Our target is a YbjN domain-containing protein from Spirochaetota.

Target sequence: MNFRRIILAIGIASIVSVSTYAQDAADPRVAEALDSLGIKYSVNSSNNYKVVYRMDNDPDRSHLVFVVSKTSIYRSVEIREIWSIAAILDEYPDSEMIHRLLSMNSTTKIGAWAIEESEDGEIWLMYTTKILAGLKPEELKDTIYFVAEVCDEMEAELVGDDNY

Starting nanobody, numbered sequentially along its chain: EVQLVESGGGLVQPGGSLRLSCTASGMISDIIVMGWYRQAPGNQRELAATIDFLGTPKYADSVKGRFTISRDKNTVYLQMNSLKPEDTAVYYCHLYAIDDSLEKKSYWGQGTQVTVSS

Modelled complex:
């Protein structure tokens, strides 16, 4: 959907539709960083960046990483979320899987596994990082790649024998 | 609001082919997975095939080699070949998506009947 509508109503029953999207745009700091490294990306309708990372060890596997434009502020810290989806499950993971995910969180270098339940009851298994928004281009790239690799490894485990 | 428009169902003889399509429209930010589920009378709804945003397909064992799923942007297709009476079911388009409010949701089509009989 690419409509920004400026309502200009004159003449016969002219209807002006004002775009409800304010002047919000994708955060240019992300584009500038990715552009400086020649990393391809797209921007979705919510102004978030999408980066598709192809696995080094399997050219047929790729993973989508979201880089959120809108940052959060905690006191002096500006925080950006970078995340990806490893699986969408029909039911909550059992206690063994939950324990494993929590254990992995205690040793992972950045970010954490998270579960979100949709309004329709689906369980989204995600890997998310909430990090400083002012990362240098190489740091942003490496964070994106880390999230992609962790999610790809988990997805491969889950898809191997099971349609979680 | 999101709408799923399905087409391509019908009556076909065993060994025949059908091609289902489903187009998603509305306030969707990202479609993560699209696919088809089917439900025969008296049975639970079951997966037939899915395809993710990267084009990676997944098939139920019962349809592997006969069905091919594909995706073009917001449209998913299911090519069904070598159809058998056991494939008779209502086929539902389904997607996992992120809407324009960034909520994670699933959406279901109304279903399209596929009947395989002589």
């Amino acid at each position: 959907m690419n409509f920004r509508r400026i309502i200009l109503a004159i003449g016969i029953a002219s209807i002006v539709s004002v775009s409800t999207y304010a002047q919000d745009a994708a955060d240019p700091r992300v584009a500038e960083a990715l552009d400086s490294l020649g990393i391809k990306y797209s921007v979705n309708s919510s102004n978030n960046y999408k980066v598709v990372y192809r696995m080094d060890n399997d050219p047929d596997r790729s993973h989508l990483v979201f880089v959120v434009s809108k940052t959060s502020i905690y006191r002096s810290v500006e925080i950006r979320e970078i995340w990806s989806i490893a699986a969408i499950l029909d039911e909550y993971p059992d206690s063994e899987m939950i324990h494993r995910l929590l254990s992995m969180n205690s040793t992972t270098k950045i970010g954490a596994w998270a579960i979100e339940e949709s309004e329709d009851g689906e369980i989204w298994l995600m890997y998310t990082t909430k990090i400083l928004a002012g990362l240098k281009p190489e740091e942003l790239k490496d964070t994106i790649y880390f999230v992609a690799e962790v999610c790809d490894e988990m997805e491969a485990e889950l898809v191997g024998d099971d349609n979680y | 609001e999101v709408q799923l428009v399905e087409s391509g169902g019908g009556l076909v003889q065993p060994g025949g082919s059908l091609r289902l399509s489903c187009t998603a429209s509305g306030m969707i930010s990202d479609i993560i997975v699209m696919g088809w589920y089917r439900q025969a009378p008296g049975n639970q709804r079951e997966l037939a095939a899915t395809i993710d945003f990267l084009g990676t397909p997944k098939y139920a064992d019962s349809v592997k080699g006969r069905f091919t799923i594909s995706r073009d942007k917001n449209t998913v297709y299911l090519q069904m070949n070598s159809l058998k009476p056991e494939d008779t079911a209502v086929y539902y388009c389904h997607l996992y998506a992120i809407d324009d409010s960034l909520e994670k949701k699933s959406y279901w089509g109304q279903g399209t009947q596929v009947t395989v009989s002589s």

Every structure and binding outcome here is a computational prediction, and none has been measured.

We begin in the binder's CDR1 with D30->I and I32->L. In the parent, D30 forms a salt bridge with target K50, hydrogen-bonds to N44 and rests against N44 and F66, while I32 lies against target I85 and W124. The modelled interface deteriorates sharply, and we keep the parent. No reliable pose emerges. Losing the aspartate's polar partners is a plausible cause, though the leucine may contribute.

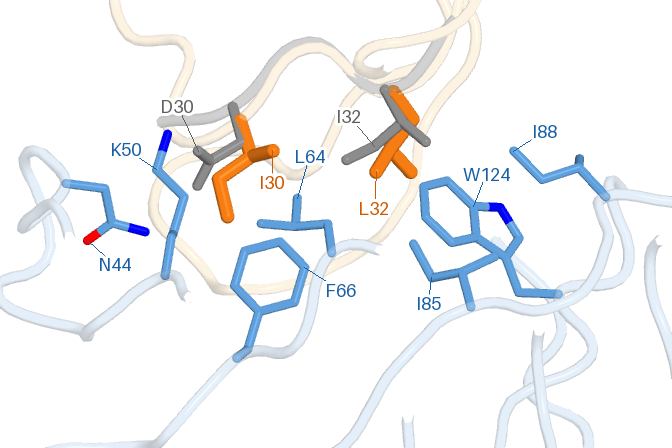
D30->I and I32->L laid onto the parent's pose, with old side chains in gray, new ones in orange, and target residues, including N44, K50, I85 and W124, in blue. Here and below, any dashes link polar atoms that lie close in one sampled model; a bond that most other predictions lack is treated as absent in the text.

Next comes D100->V in CDR3, where the aspartate hydrogen-bonds to target S45. The result is a large predicted loss, and the model cannot place the binder with confidence. Valine's side chain makes no hydrogen bonds, so this parent may depend on that polar contact.

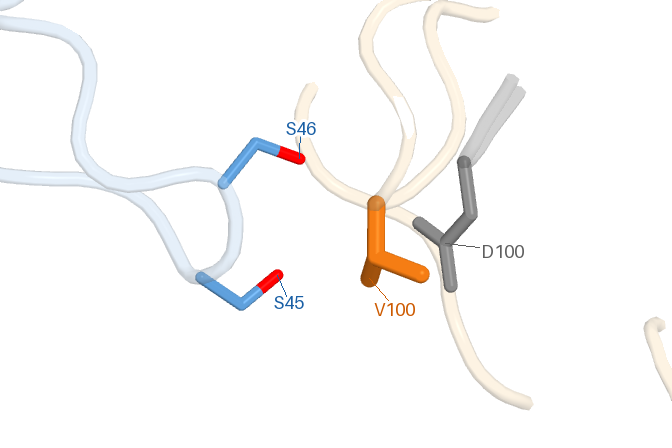
D100->V beside target S45 and S46.

What about D100->I, replacing the same partner of target S45? By the model, this variant is far less likely to bind. It too has no dependable pose, suggesting that a branched hydrophobic residue suits position 100 poorly when the rest of the loop is unchanged.

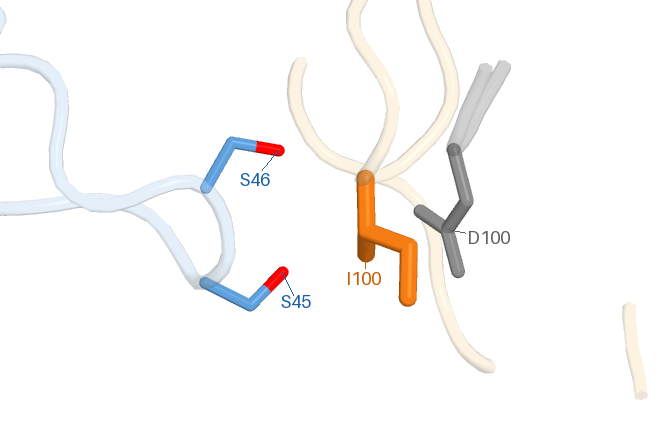
D100->I beside target S45 and S46.

Now take three CDR3 mutations: Y96->H, K104->F and S106->F. Y96 leans on target I88 and E122. K104 lies along target W83, E116, W124 and M126, forming a salt bridge with E116, and S106 hydrogen-bonds to target D120 and E122. We get a large predicted loss, with no trustworthy contacts to inspect. Phenylalanine can supply neither the lysine's charge nor the serine's hydroxyl, but we cannot single out one mutation.

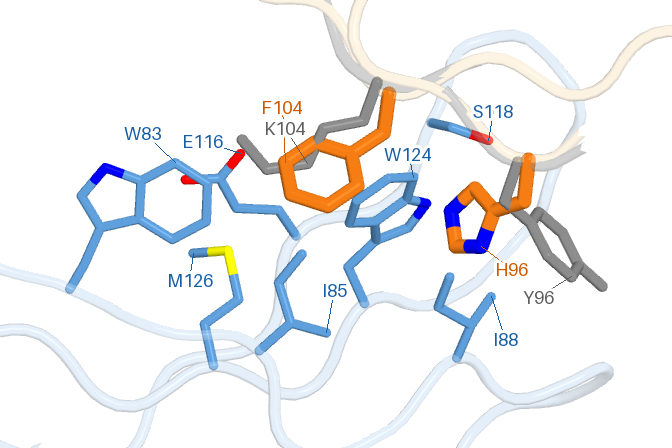
K104->F and Y96->H laid onto the parent's pose, near target W83, I88, E116 and W124.

The next variant pairs Y96->N with S106->G, changing the ring beside target I88 and E122 and the serine bonded to D120 and E122. The modelled interface improves, and this becomes the parent. N96 sits against target I88 and W124 and hydrogen-bonds to E122, while G106 only grazes D120. Elsewhere, binder H94 gains a hydrogen bond to target E122, and binder L102 meets target N48. Binder S29 loses its bond to target S46, and D30 its packing against N44. Smaller residues may let CDR3 settle against this acidic stretch, although the two mutations cannot be judged separately.

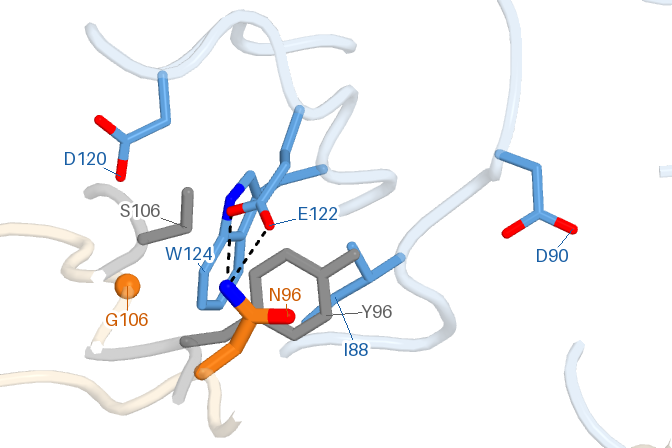
Y96->N and S106->G among target I88, D120, E122 and W124.

From there we have L54->I, N96->Y and G106->Y. L54, in CDR2, contacts target R61 and S62, N96 touches I88, W124 and E122, and G106 is close to D120. The modelled interface deteriorates badly, leaving no convincing pose. Tyrosine at 96 was accommodated in the starting design, so suspicion falls more on the bulk at 106 or the altered branching at 54.

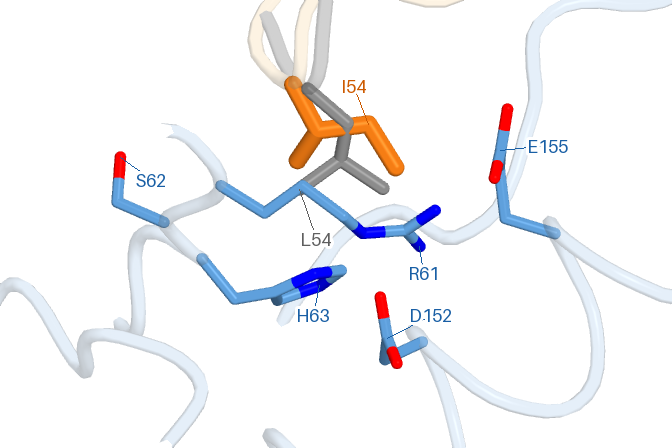
L54->I laid onto the parent's pose, near target R61, S62 and H63.

Consider V33->I, N96->F and K104->R. Binder V33 brushes target I88, N96 bonds to E122, and K104 pairs with E116 beside the two target tryptophans. This combination is much less likely to bind, by the model, and its placement is uncertain. Phenylalanine gives up the asparagine's hydrogen bond, and arginine keeps the charge with a broader tip, so either could disturb the fit.

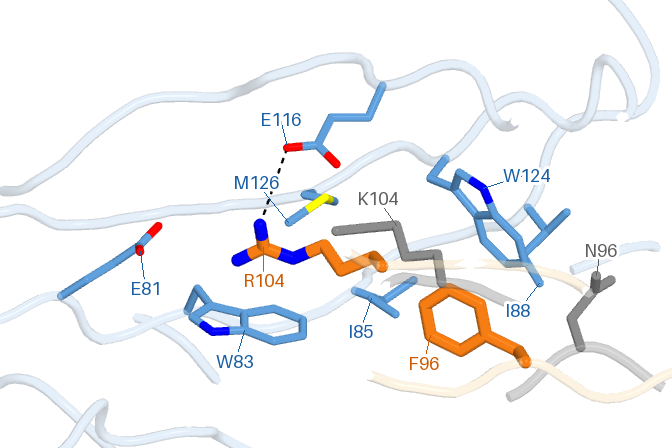
K104->R and N96->F with target W83, I88, E116, W124 and M126.

Back in CDR2, L54->A shortens the leucine that rests on target R61 and S62. This brings a predicted gain, and we carry it forward. A54 makes only glancing contact with S62. Binder D30 regains its packing against target N44, while binder L102 loses its packing against N48. These contacts do not readily explain the gain, though a smaller side chain may ease the approach of CDR2.

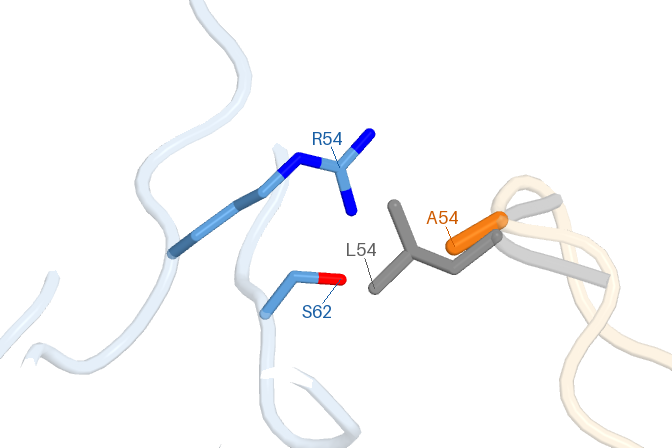
L54->A near target R54 and S62, with the parent laid onto the variant's pose.

Now we combine I32->F and N96->I. Binder I32 nestles against target I85 and W124, and N96 touches I88 and W124 while bonding to E122. The predicted loss is large, and the model finds no secure arrangement. A ring may be too big for position 32, and isoleucine at 96 lacks the amide that suits a neighbouring glutamate.

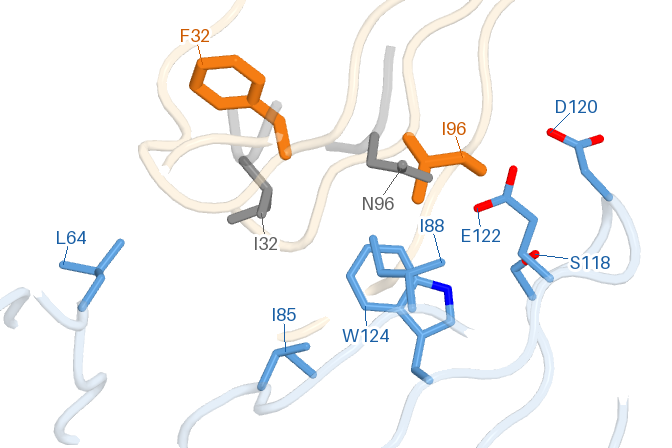
I32->F and N96->I near target I85, I88, E122 and W124.

G106->H changes a glycine whose backbone, in the current parent, hydrogen-bonds to target D120. The modelled interface deteriorates severely. We have no reliable pose, but this time a single mutation is responsible. With serine and glycine both accommodated here, the likely explanation is limited room beside the target loop.

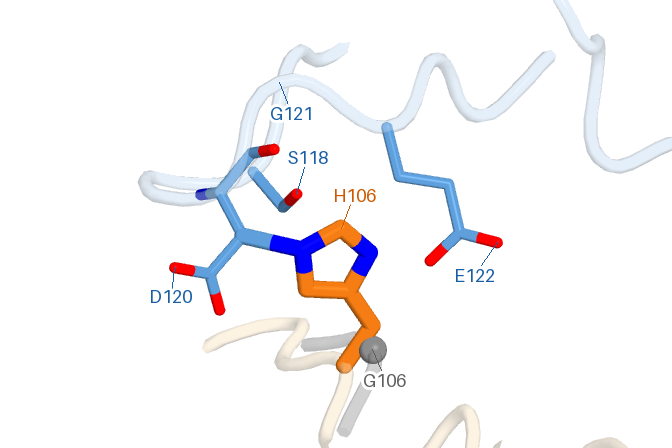
G106->H beside target S118, D120, G121 and E122.

Staying in CDR3, take D99->L, D100->V and K105->G. D99 lightly touches target S46, D100 bonds to S45, and K105 skims S118, E119, D120, E122 and W124. By the model, this variant is more likely to bind, and all three mutations enter the parent. V100 now makes a backbone hydrogen bond to target S46, while L99 and G105 make only light contacts. Remember that D100->V alone was a large predicted loss in the starting design. Its effect evidently depends on context: perhaps the accompanying mutations, or those adopted earlier, let the loop take a different shape.

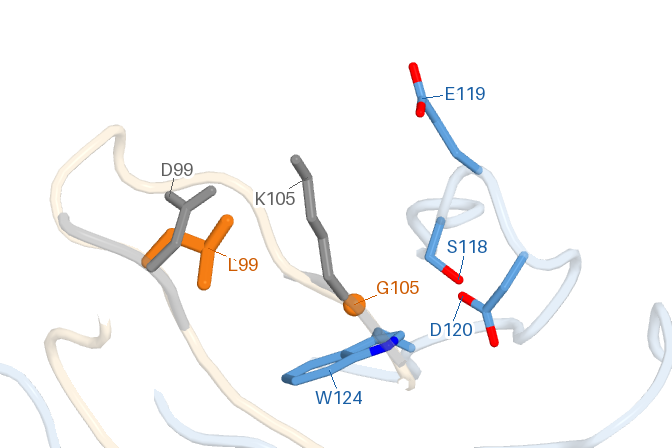
K105->G and D99->L, shown with target S118, E119, D120 and W124.

Next are D30->W and H94->E. Binder D30 still engages target N44, K50 and F66, whereas H94 now just reaches E122. A large predicted loss follows, without a settled pose. Tryptophan removes the charge that pairs with K50, and the new glutamate could repel target E122. Either might be enough.

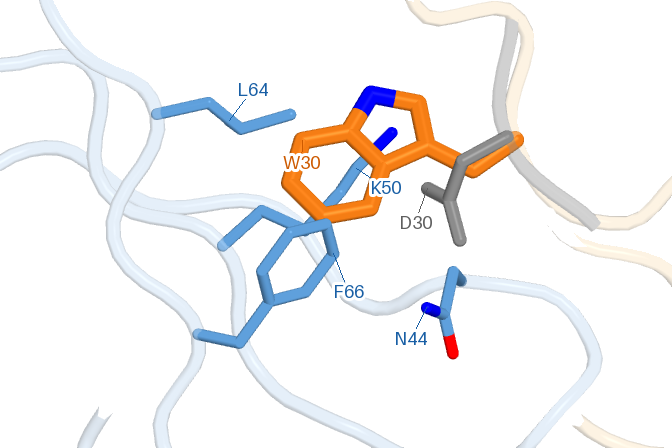
D30->W laid onto the parent's pose, among target N44, K50, L64 and F66.

With S29->R and G106->E, we change a CDR1 serine that hydrogen-bonds to target N44 and S46, along with the glycine bonded to D120. The model makes binding far less likely and offers no firm placement. Arginine may be too long to reproduce the serine's bonds, while glutamate brings bulk and negative charge toward an acidic target loop.

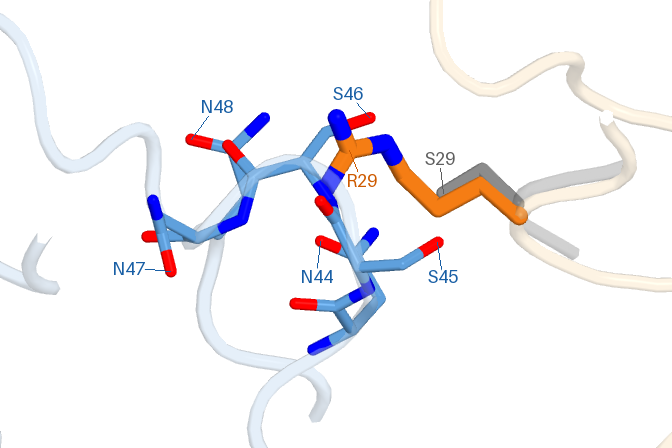
S29->R laid onto the parent's pose, beside target N44, S45, S46 and N48.

Then come D30->G and G105->F. D30 is the partner of target N44, K50 and F66, and G105 faintly touches S118, D120, E122 and W124. The modelled interface deteriorates greatly, and here we can watch the binder shift. F105 rests on target E119, but G30 merely brushes L64 and F66, with the salt bridge and hydrogen bond gone. Binder S29 loses its bond to target S46, and binder F53 loses its packing against V52 and L64. Either mutation could drive the movement, and the new contact apparently cannot repay its cost.

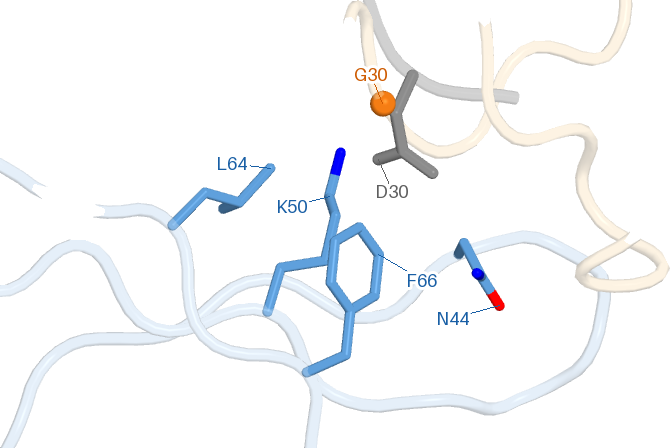
D30->G with target N44, K50, L64 and F66.

Another variant carries D30->F, I32->F and F53->Y. D30 holds target N44, K50 and F66, I32 meets I85 and W124, and F53, in CDR2, lies across V52, S62, H63 and L64. We see a large predicted loss and no credible pose. Every variant that replaces D30 or I32 has fared this way, always with other mutations present, so we learn little about the hydroxyl added at 53.

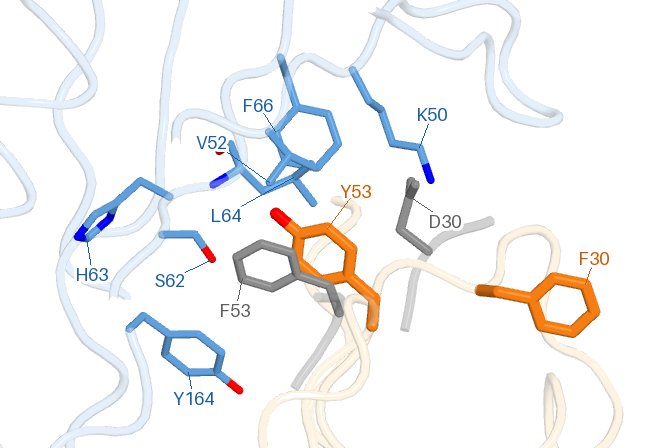
F53->Y and D30->F laid onto the parent's pose, near target K50, V52, L64 and F66.

Turn to A97->R and G106->D. Binder A97 is in slight contact with target W124, and G106 has its backbone bond to D120. This variant is much less likely to bind, by the model, and its pose is unresolved. Aspartate may crowd or repel the acidic target loop, and arginine may not fit where alanine did.

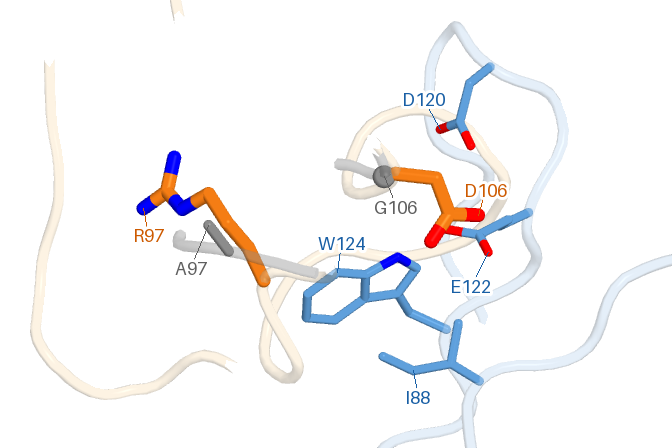
G106->D and A97->R laid onto the parent's pose, near target D120, E122 and W124.

A97->N and G106->H alter those same neighbours of target W124 and D120. The modelled interface deteriorates steeply, again with no dependable structure. Histidine at 106 caused a large predicted loss by itself in an earlier parent, so it may account for this one too.

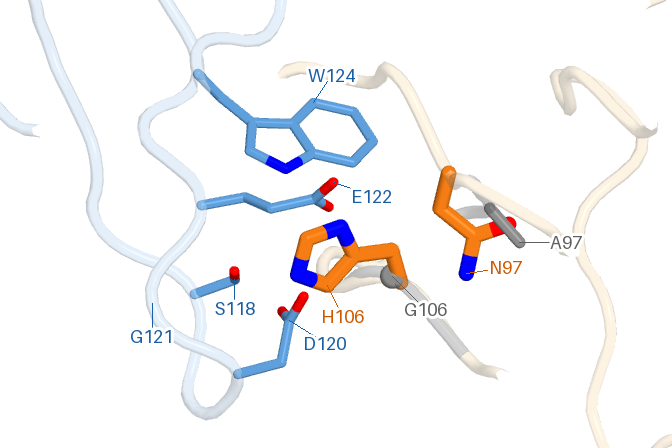
G106->H and A97->N laid onto the parent's pose, near target S118, D120, E122 and W124.

The best design overall therefore carries L54->A, Y96->N, D99->L, D100->V, K105->G and S106->G. It shows a large predicted gain over the start, and the model is confident of its interface.

Final sequence: EVQLVESGGGLVQPGGSLRLSCTASGMISDIIVMGWYRQAPGNQRELAATIDFAGTPKYADSVKGRFTISRDKNTVYLQMNSLKPEDTAVYYCHLNAILVSLEKGGYWGQGTQVTVSS

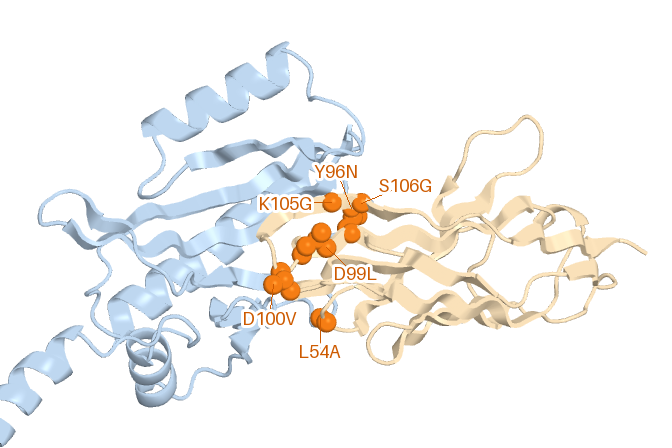
The whole final complex, with the target in pale blue, the binder in pale orange and the side chains that differ from the start as orange spheres.

So what does this target want from a binder? The predictions favor hydrophobic contact with its strands: binder I32 against target I85 and W124, F53 across V52, S62, H63 and L64, and I98 against F66, W83 and W124. Around these, they favor matched polar groups: binder S29 bonding to target N44 and S46, an acidic D30 facing K50, and K104 running past the tryptophans to E116. None of these binder residues was mutated alone, so their roles rest on the modelled contacts and, except for I98, on combined mutations.

The predictions also favor compact residues: alanine at binder position 54, and asparagine at 96, bonded to target E122, together with glycine at 106, whose backbone reaches D120. Valine at 100 is favored only in the later design that also has L99 and G105. What they argue against is bulky or acidic side chains at 106, giving up the aspartate at 30, an aromatic ring at 32, and making position 100 hydrophobic on its own.